Designing a minibinder against an ATP-dependent RNA helicase

The target is an ATP-dependent RNA helicase from Eumetazoa, possibly a single domain of it.

Target sequence: MKELEERRHEIDVALVSKFSDFPISKRTIEGLTKAGYSSPTDIQKQGIAAALRGCDVLGAAKTGSGKTLAFLIPVIETLWRQKWSSIDGMGALIISPTRELAYQTFEVIVKVGSRHDLSAGLVIGGKNLKEEQSRISKTNIVVCTPGRLLQHMDETPNFECASLQVLVLDEADRILDMGFASTLNAIIENLPTERQTLLFSATQTKSVKDLARLSLKDPEYISVHENSKTSTPSRLTQNYVVCELPDK

Starting binder sequence: MSEDSKEDLEFMKRIVELFIKYFKDDDDDDDDDIEIDIEELEKSLENDGVISIRMKNKKGRKKYIALFFDR

Predicted starting complex, target first:
């Protein structure tokens, strides 16, 4: 564990070809192998490295880019490093725009987190769950949709999120397009300010930028550029290459 | 049953299968006393929209999931 902590600040993304090249737990490596994940995609390489360093992340990623692992691996590793268990309650909250995306994310949690002693919950609906609040409060990783989460926060006086370590806003442009801007703002107001936030969005709309300003602190911007087909604003190719910026 | 309820039921069954598969693929396949009653879970989904599964193996490893669906 101490050696992994030291390596988290020294990751050379250019040298990463396998998930085992990341300074991550053996339990996560075994889960990835069992689930059939062999090598990280570009968004995964950049996103995992930044998130393991403890940075907030603003990831520009399109559907099918592999972004789910880019945020799930850091989520699992953060809770593992803190020796998180069921008695610690909710350590990570992942907000997805739709039932379908939440399903997909939850499946990956079951597979990749299989070697960890972490519990998971999917919250995309349900009755008035006051009697079942203890079930939610004992789940370590919660995947949810924004409207239902806010309802739980408002209607469950003991809804416990004070120990939250990681917030993930997945497909933020879709969440905002569905009209959940005020809902997300209300959710974020109920969360601890001392947390890590990972925001993934396919597009950088004004509303996504506003959400990023509200939810992220000094984020690293991670982009999988489309250099095979796009003309080249050099900023989108490499962060450290954009010291000379053309006009937009 | 609505289209969303059919999707929720199919997802529940898939998650149960994945959960058992990945939990049972631990090093010792004969020490897990796990029984899941699919009909009871289907009733819970229809009546309450809430499903909980708790498993514990002989080594003390615990797994817990909770699913909360609209109905």
């Amino acid at each position: 564990m101490k050696e992994l902590e030291e390596r988290r600040h020294e990751i050379d993304v250019a040298l990463v070809s396998k998930f085992s090249d990341f300074p991550i737990s053996k339990r996560t490596i075994e889960g990835l192998t069992k689930a059939g994940y062999s090598s990280p995609t570009d968004i995964q390489k950049q996103g995992i490295a930044a998130a393991l360093r403890g940075c907030d992340v603003l990831g520009a990623a399109k559907t099918g880019s592999g972004k789910t692992l880019a945020f799930l691996i850091p989520v699992i590793e953060t809770l593992w490093r803190q020796k998180w268990s069921s008695i610690d309650g909710m350590g990570a909250l992942i907000i997805s725009p739709t039932r379908e995306l939440a399903y997909q994310t939850f499946e990956v949690i079951v597979k990749v987190g299989s070697r960890h002693d972490l519990s998971a919950g999917l919250v995309i609906g349900g009755k008035n769950l006051k009697e079942e609040q203890s079930r939610i409060s004992k789940t370590n990783i919660v995947v949810c949709t924004p409207g239902r989460l806010l309802q739980h926060m408002d209607e469950t006086p003991n809804f416990e999120c004070a120990s939250l370590q990681v917030l993930v806003l997945d497909e933020a442009d879709r969440i905002l397009d569905m009209g959940f801007a005020s809902t997300l703002n209300a959710i974020i107001e109920n969360l601890p300010t001392e947390r890590q936030t990972l925001l993934f969005s396919a597009t950088q709309t004004k509303s996504v930028k506003d959400l990023a300003r509200l939810s992220l602190k000094d984020p690293e911007y991670i982009s999988v550029h489309e250099n095979s087909k796009t003309s080249t604003p050099s900023r989108l190719t490499q962060n450290y290459v954009v010291c000379e910026l053309p006009d937009k | 049953m609505s289209e969303d309820s059919k999707e929720d039921l199919e997802f529940m069954k898939r998650i149960v299968e994945l959960f058992i598969k990945y939990f049972k693929d631990d090093d010792d396949d004969d020490d897990d006393d796990i029984e899941i009653d699919i009909e009871e879970l289907e009733k819970s989904l229809e009546n309450d929209g809430v499903i909980s599964i708790r498993m514990k193996n002989k080594k003390g490893r615990k797994k817990y999931i909770a699913l909360f669906f609209d109905r």

All structures and outcomes here are computed predictions, and none has been checked by experiment.

1. In the I15M+N47E mutant, the predicted interaction with the target is weaker than in the reference, meaning the best design so far, here the starting binder. Binder I15, in the first helix, lies against target F106 and E107, while N47, in the second helix, makes no lasting contact. The mutant cannot be placed on the target with confidence, so its contacts are unknown. Flexible methionine may fit beside F106 less well than branched isoleucine, but the two mutations cannot be separated.

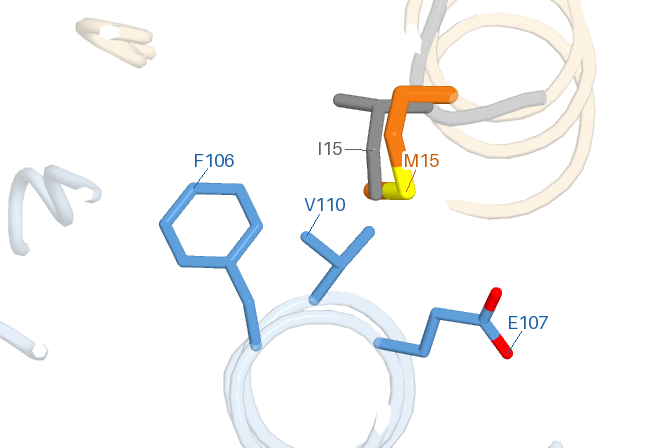
I15M with target F106, E107 and V110, showing the old side chain in gray, the new one in orange and target residues in blue. The close-ups each come from a single predicted structure, whose polar contacts are dashed; the description keeps to bonds found in a majority of the models.

2. Binding after Y22W is predicted to be much weaker. Y22, in the binder's first helix, rests against target K34, K111 and S114, where its ring can meet the hydrocarbon stems of the lysines while its hydroxyl suits the polar surroundings. With tryptophan, no reliable binding mode emerges. The larger double ring probably does not fit, so being aromatic is not enough here.

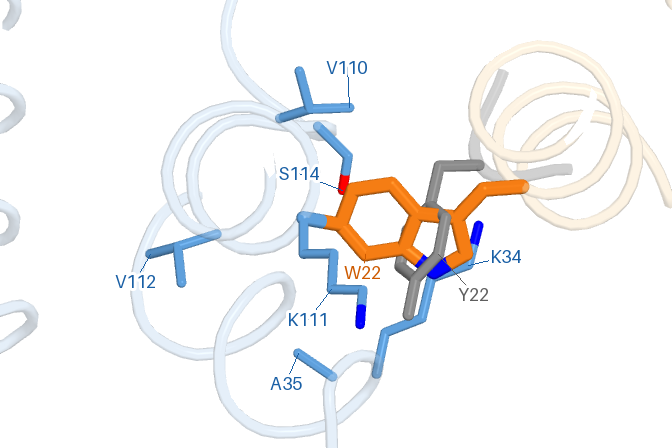
Y22W with nearby target residues, including K34, K111 and S114.

3. Carrying F69Y, the binder forms a predicted interaction that is far weaker than that of the reference. F69, in the loop after the binder's second strand, nestles against target Y103 and I124, and its backbone hydrogen-bonds to G126. The mutant has no dependable placement. Tyrosine adds only a hydroxyl, which suggests that this site lacks either room or a partner for a polar tip.

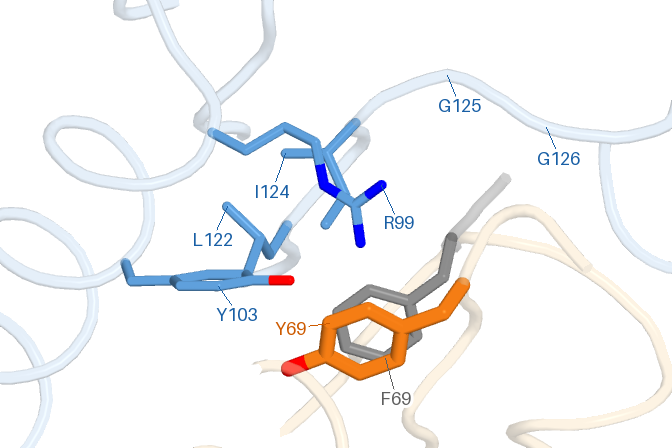
F69Y with nearby target residues, including Y103, I124 and G126.

4. It seems from the modelling that I15L+L18F+F19M+R71F, placed in the reference, is highly unfavorable to binding. In the binder's first helix, I15 meets target F106 and E107, L18 meets E107 and K111, and F19 grazes V110. The terminal R71 only brushes target K127. How the mutant would sit is unresolved. Reshaping neighboring hydrophobic side chains may spoil the fit between the helices, although no single mutation can be blamed.

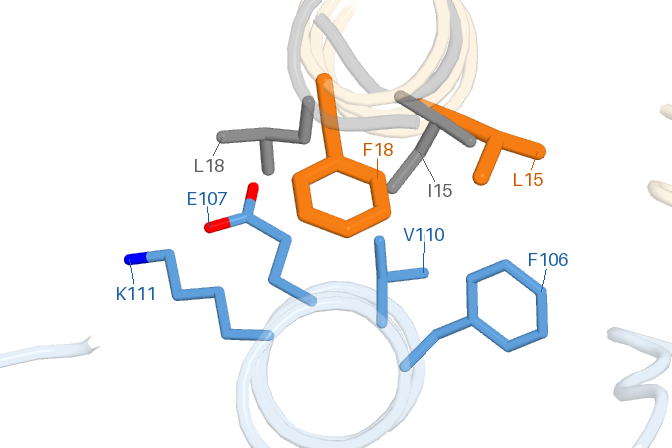
L18F and I15L with target F106, E107, V110 and K111, the mutant laid onto the earlier design's pose.

5. For predicted binding to the target, F68I is beneficial, and this mutant becomes the reference. F68, in the binder's second strand, forms backbone hydrogen bonds with target L122, I124 and G125, and its ring touches V123, E132, R135 and I136. Isoleucine keeps these contacts except those with G125 and R135. Elsewhere, binder K63 loses its hydrogen bond to the backbone of target S114. A gain despite lost contacts suggests better fit: isoleucine favors a strand conformation and may sit more comfortably beside V123 and I136.

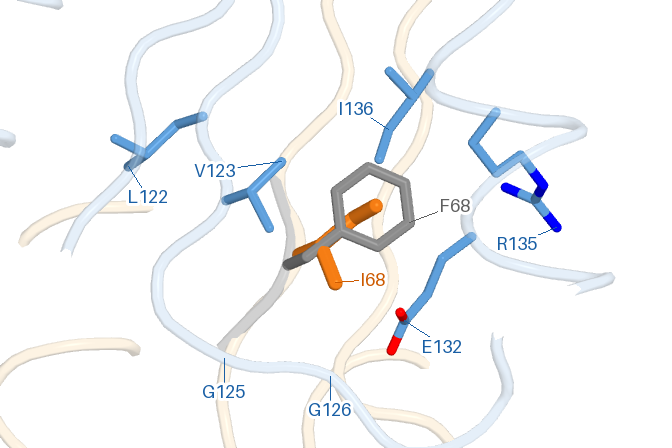
F68I with nearby target residues, including V123, E132, R135 and I136.

6. In the D8R+R14Q+L18I+K63E mutant, the modelled interaction is greatly weakened. In the binder's first helix, D8 forms a salt bridge with target R99 and a hydrogen bond with Y103, R14 pairs with E107, and L18 lies along E107 and K111. K63, in the second strand, hydrogen-bonds to the backbone of target G113 and H116. The mutant yields no trustworthy complex. Arginine at 8 would face a like charge, glutamine cannot form a salt bridge, and glutamate cannot donate to backbone carbonyls, so several causes are plausible.

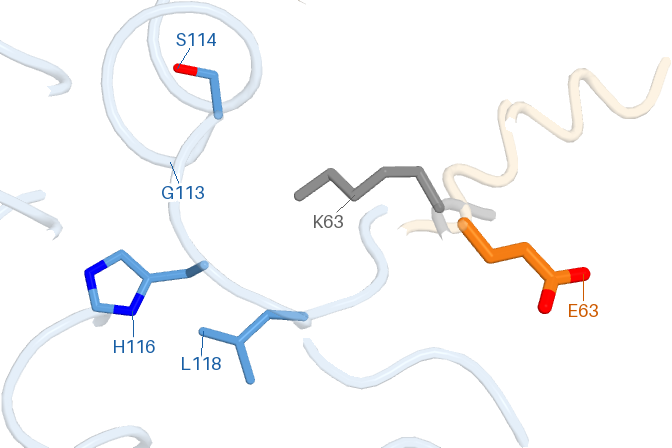
K63E with target G113, S114, H116 and L118.

7. Binding after V50I+A66N is expected to be much weaker. V50, in the binder's first strand, leans on target R135, and A66, in the second, pairs its backbone with target A120 and L122. The mutant's position on the target is uncertain. Both side chains grow and could crowd the strand pairing, but their separate effects are unknown.

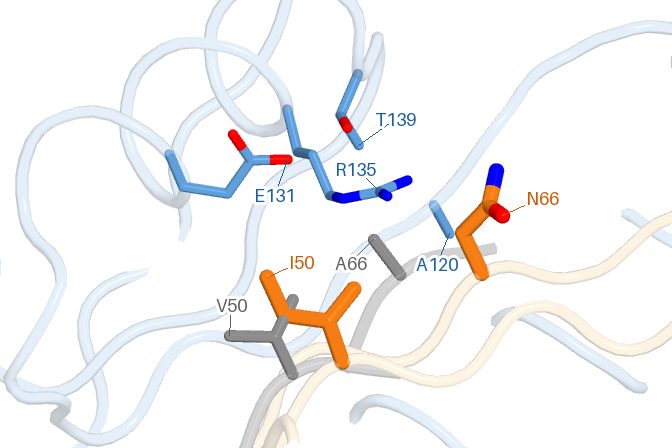
A66N and V50I with target A120, E131, R135 and T139.

8. Carrying K21E+A66N, the binder forms a computed interaction that is weaker than that of the reference. Binder position 21, in the first helix, only skims target K34 with either side chain, so the new negative charge gains no salt bridge. N66 keeps the backbone pairing and adds a hydrogen bond to target T139, while binder Y64 loses contact with target K138 and T139. The new bond may come at the expense of neighboring packing, though K21E could also contribute.

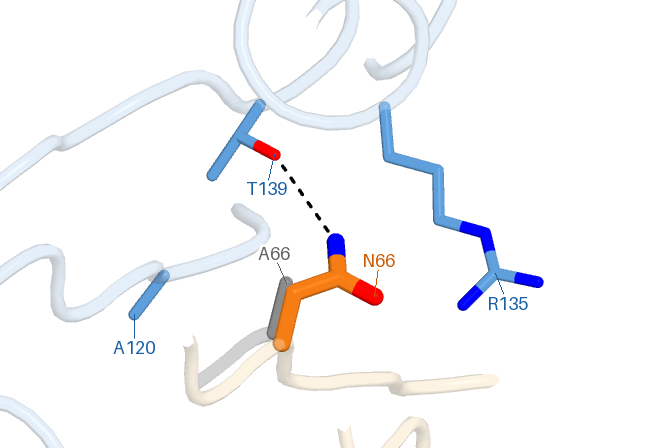
A66N with target A120, R135 and T139.

9. It seems that D4R+D48T, placed in the reference, is favorable to predicted binding, and both mutations are carried forward. D4, early in the binder's first helix, touches target R99 and forms a salt bridge with it. R4 still touches R99 but now brings a like charge close. Binder position 48, in the second helix, stays clear of the target. Arginines can stack against each other, but these contacts do not explain the gain, and neither mutation can claim it alone.

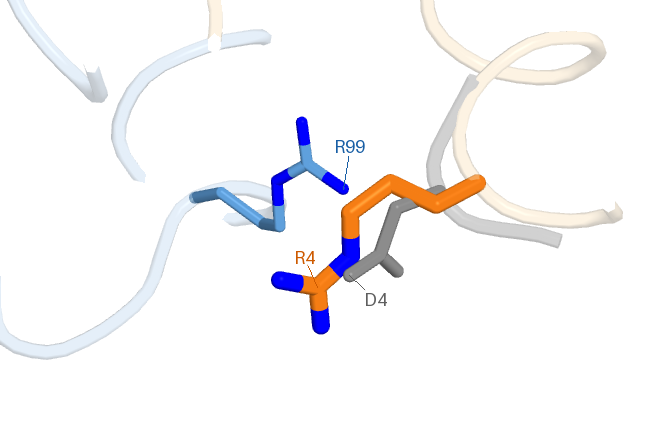
D4R with target R99.

10. For modelled binding to the target, Y64K is strongly detrimental. Y64, in the binder's second strand, lies against target S119, K138 and T139 and shares a backbone hydrogen bond with A120. K64 keeps no stable contact, and the binder adopts a different pose. The flat ring probably helps seat the strand, whereas lysine offers less surface and would put a positive charge near K138.

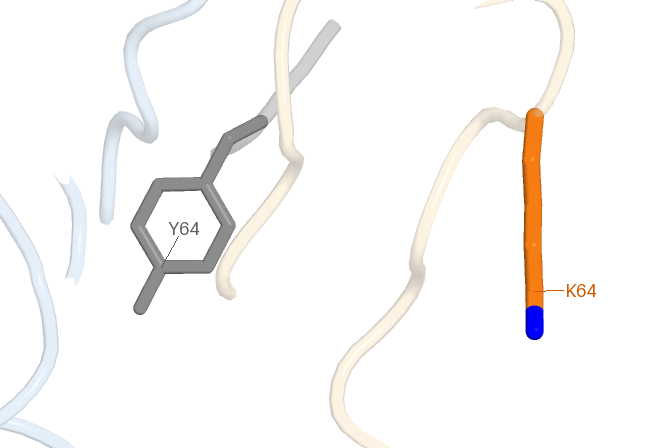
Y64K, with the old binder laid onto the new pose and no target residue close enough to be drawn.

11. In the D8N+F11M+R54Y+R71N mutant, the predicted interaction is strengthened, making this the new reference. In the binder's first helix, N8 hydrogen-bonds to target R99, replacing the salt bridge to R99 and hydrogen bond to Y103 made by D8. F11 touches target Y103, F106, E107 and L122, whereas M11 lies against R99 and Y103. Binder position 54, in the first strand, remains off the target, and position 71 still only brushes target K127.

Around these mutations, binder R14 gains a hydrogen bond to target Y103 and I15 gains contact with that ring, while both give up packing against E107. Binder D70 gains contact with target G125, and D26 loses its salt bridge to target R115. The helix may be settling more favorably around Y103, but the credit belongs to the set.

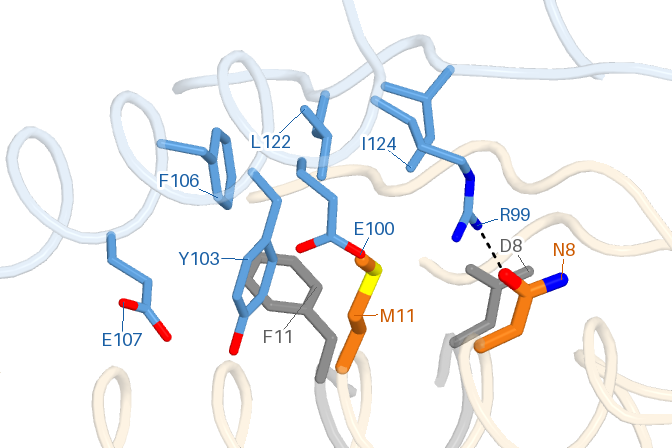
F11M and D8N with nearby target residues, including R99, Y103, F106, E107 and L122.

12. Binding after I15H+I51V+A66L+F69K is computed to be far weaker. In the reference, binder I15 touches target Y103 and F106, and I51, in the first strand, grazes R135. Binder A66 pairs with the target strand, and F69 rests on target I124. No convincing arrangement is found for the mutant. Polar side chains at 15 and 69 would disrupt hydrophobic contacts, and leucine at 66 may be too bulky, though none is tested alone.

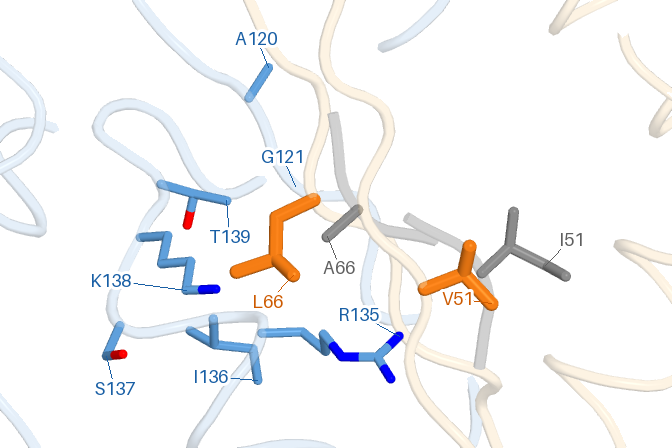
A66L and I51V with target residues including A120, R135, I136 and T139, the mutant laid onto the earlier design's pose.

13. Carrying E46L+A66N, the binder forms a predicted interaction that roughly matches that of the reference, which is kept. Binder position 46, in the second helix, does not engage the target before or after. N66 retains the backbone pairing, hydrogen-bonds to target T139 and touches R135. Binder K21 and V50 gain contacts with target K34 and E132, respectively, but Y64 again loses K138 and T139, and R14 loses its hydrogen bond to Y103. Gains and losses appear to cancel. Asparagine can thus be accommodated at 66, so the losses in mutants 7 and 8 may depend on the accompanying mutations or the background.

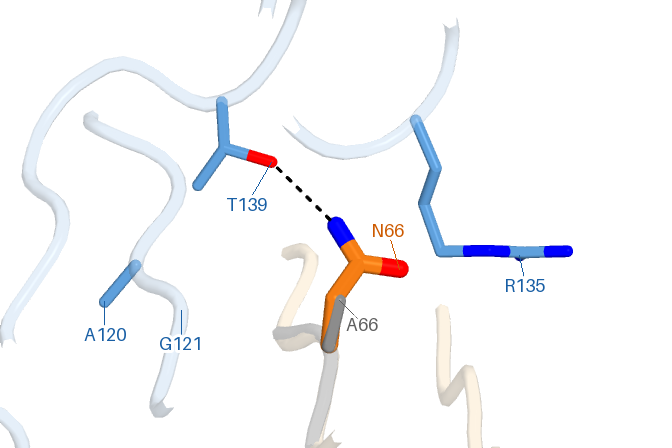
A66N with target A120, G121, R135 and T139.

14. It seems that Y64K, placed in the current reference, is very unfavorable to predicted binding. Binder Y64 has the same partners as in mutant 10, target S119, A120, K138 and T139, and this time the lysine mutant cannot be positioned reliably. A large loss in both backgrounds supports the inference that the ring anchors this end of the strand.

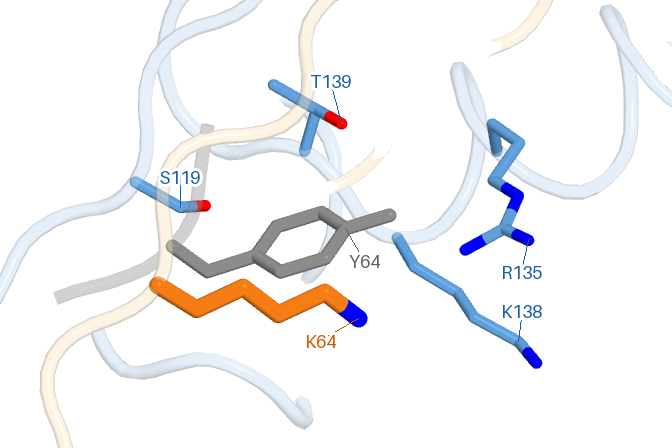
Y64K with target S119, R135, K138 and T139.

15. For expected binding to the target, R14I+K63Y is detrimental. In the binder's first helix, I14 still touches target Y103 but lacks the hydrogen bond to it and the salt bridge to E107 that R14 makes. In the second strand, K63 hydrogen-bonds to the backbone of target G113, H116 and L118, while Y63 bonds to the backbone of I109 and touches S114. Lysine's charged tip probably suits the carbonyls at the end of the target helix better than a hydroxyl does, although either mutation could cause the loss.

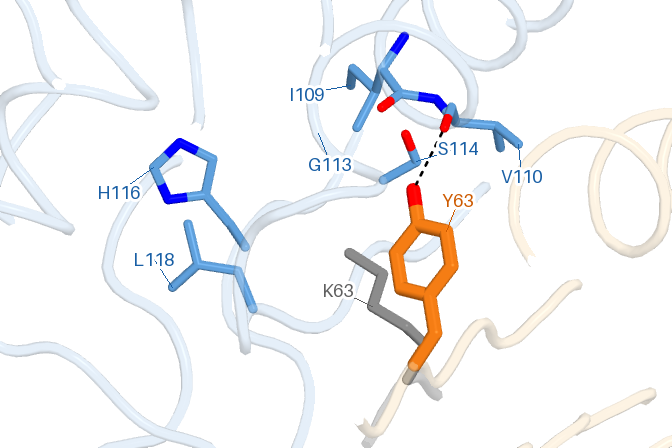
K63Y with nearby target residues, including I109, G113, S114, H116 and L118.

16. In the R4I+V50I+R61Q+L67F mutant, the computed interaction is sharply weakened. Binder I4 loses contact with target R99, Q61 loses the hydrogen bond that R61 makes to the backbone of target S114, and I50 touches N128 rather than R135. In the second strand, L67 sits against target F106 and L122, but F67 meets E132, R135 and I136 and pairs its backbone with L122 and I124, much as position 68 does in the reference. The strand appears to have slipped, and the whole pose shifts, with binder I15 leaving target F106 and L18 leaving K111. Crowding by the larger ring is one possible cause, but it is not isolated.

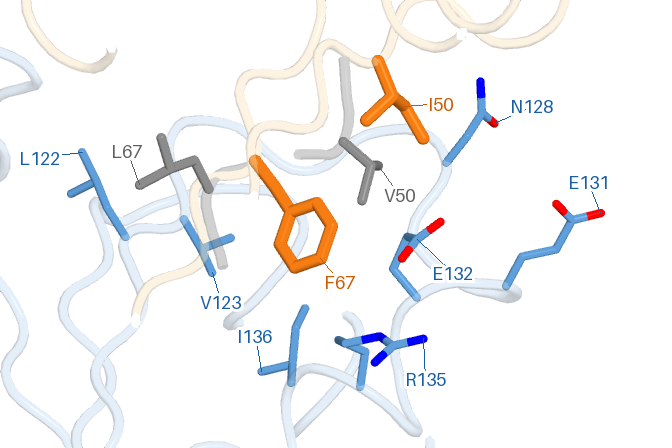
L67F and V50I with nearby target residues, including L122, N128, E132, R135 and I136.

The best design overall is mutant 11, which carries D4R+D8N+F11M+D48T+R54Y+F68I+R71N relative to the start. It is predicted to bind far better than the starting binder, and its interface is modelled with confidence.

Final binder sequence: MSERSKENLEMMKRIVELFIKYFKDDDDDDDDDIEIDIEELEKSLENTGVISIYMKNKKGRKKYIALIFDN

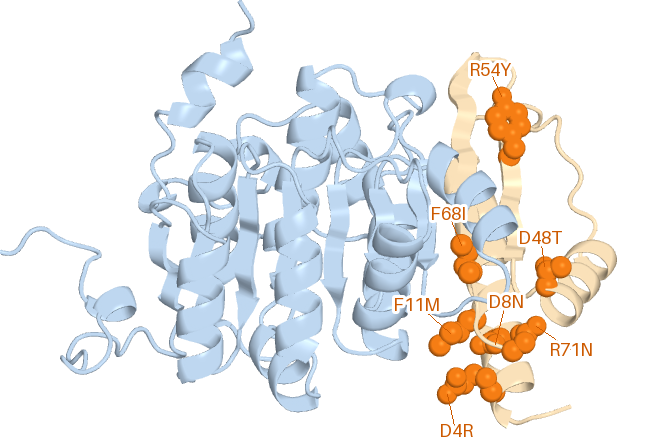
The final complex, with the target in pale blue, the binder in pale orange and the side chains that differ from the start as orange spheres.

For this target, the predictions favor a binder strand that pairs with the target backbone from A120 to G126, beside a helix that follows the target surface from R99 to S114. The clearest preferences come from single mutations: tyrosine rather than lysine at binder 64, isoleucine rather than phenylalanine at 68, phenylalanine rather than tyrosine at 69, and tyrosine rather than tryptophan at 22.

With less certainty, they favor aliphatic side chains at binder 15, 18 and 67, near target Y103, F106 and K111, along with arginine at 14 for target Y103 and E107 and lysine at 63 for the backbone around G113. Alanine suffices at binder 66, where asparagine brings no net predicted gain. Near target R99, binder R4, N8 and M11 are favored as parts of combined mutations, so a salt bridge from 4 or 8 appears dispensable. The predictions argue against added bulk in closely fitted sites, polar groups in hydrophobic contacts and changes that shift the strand pairing.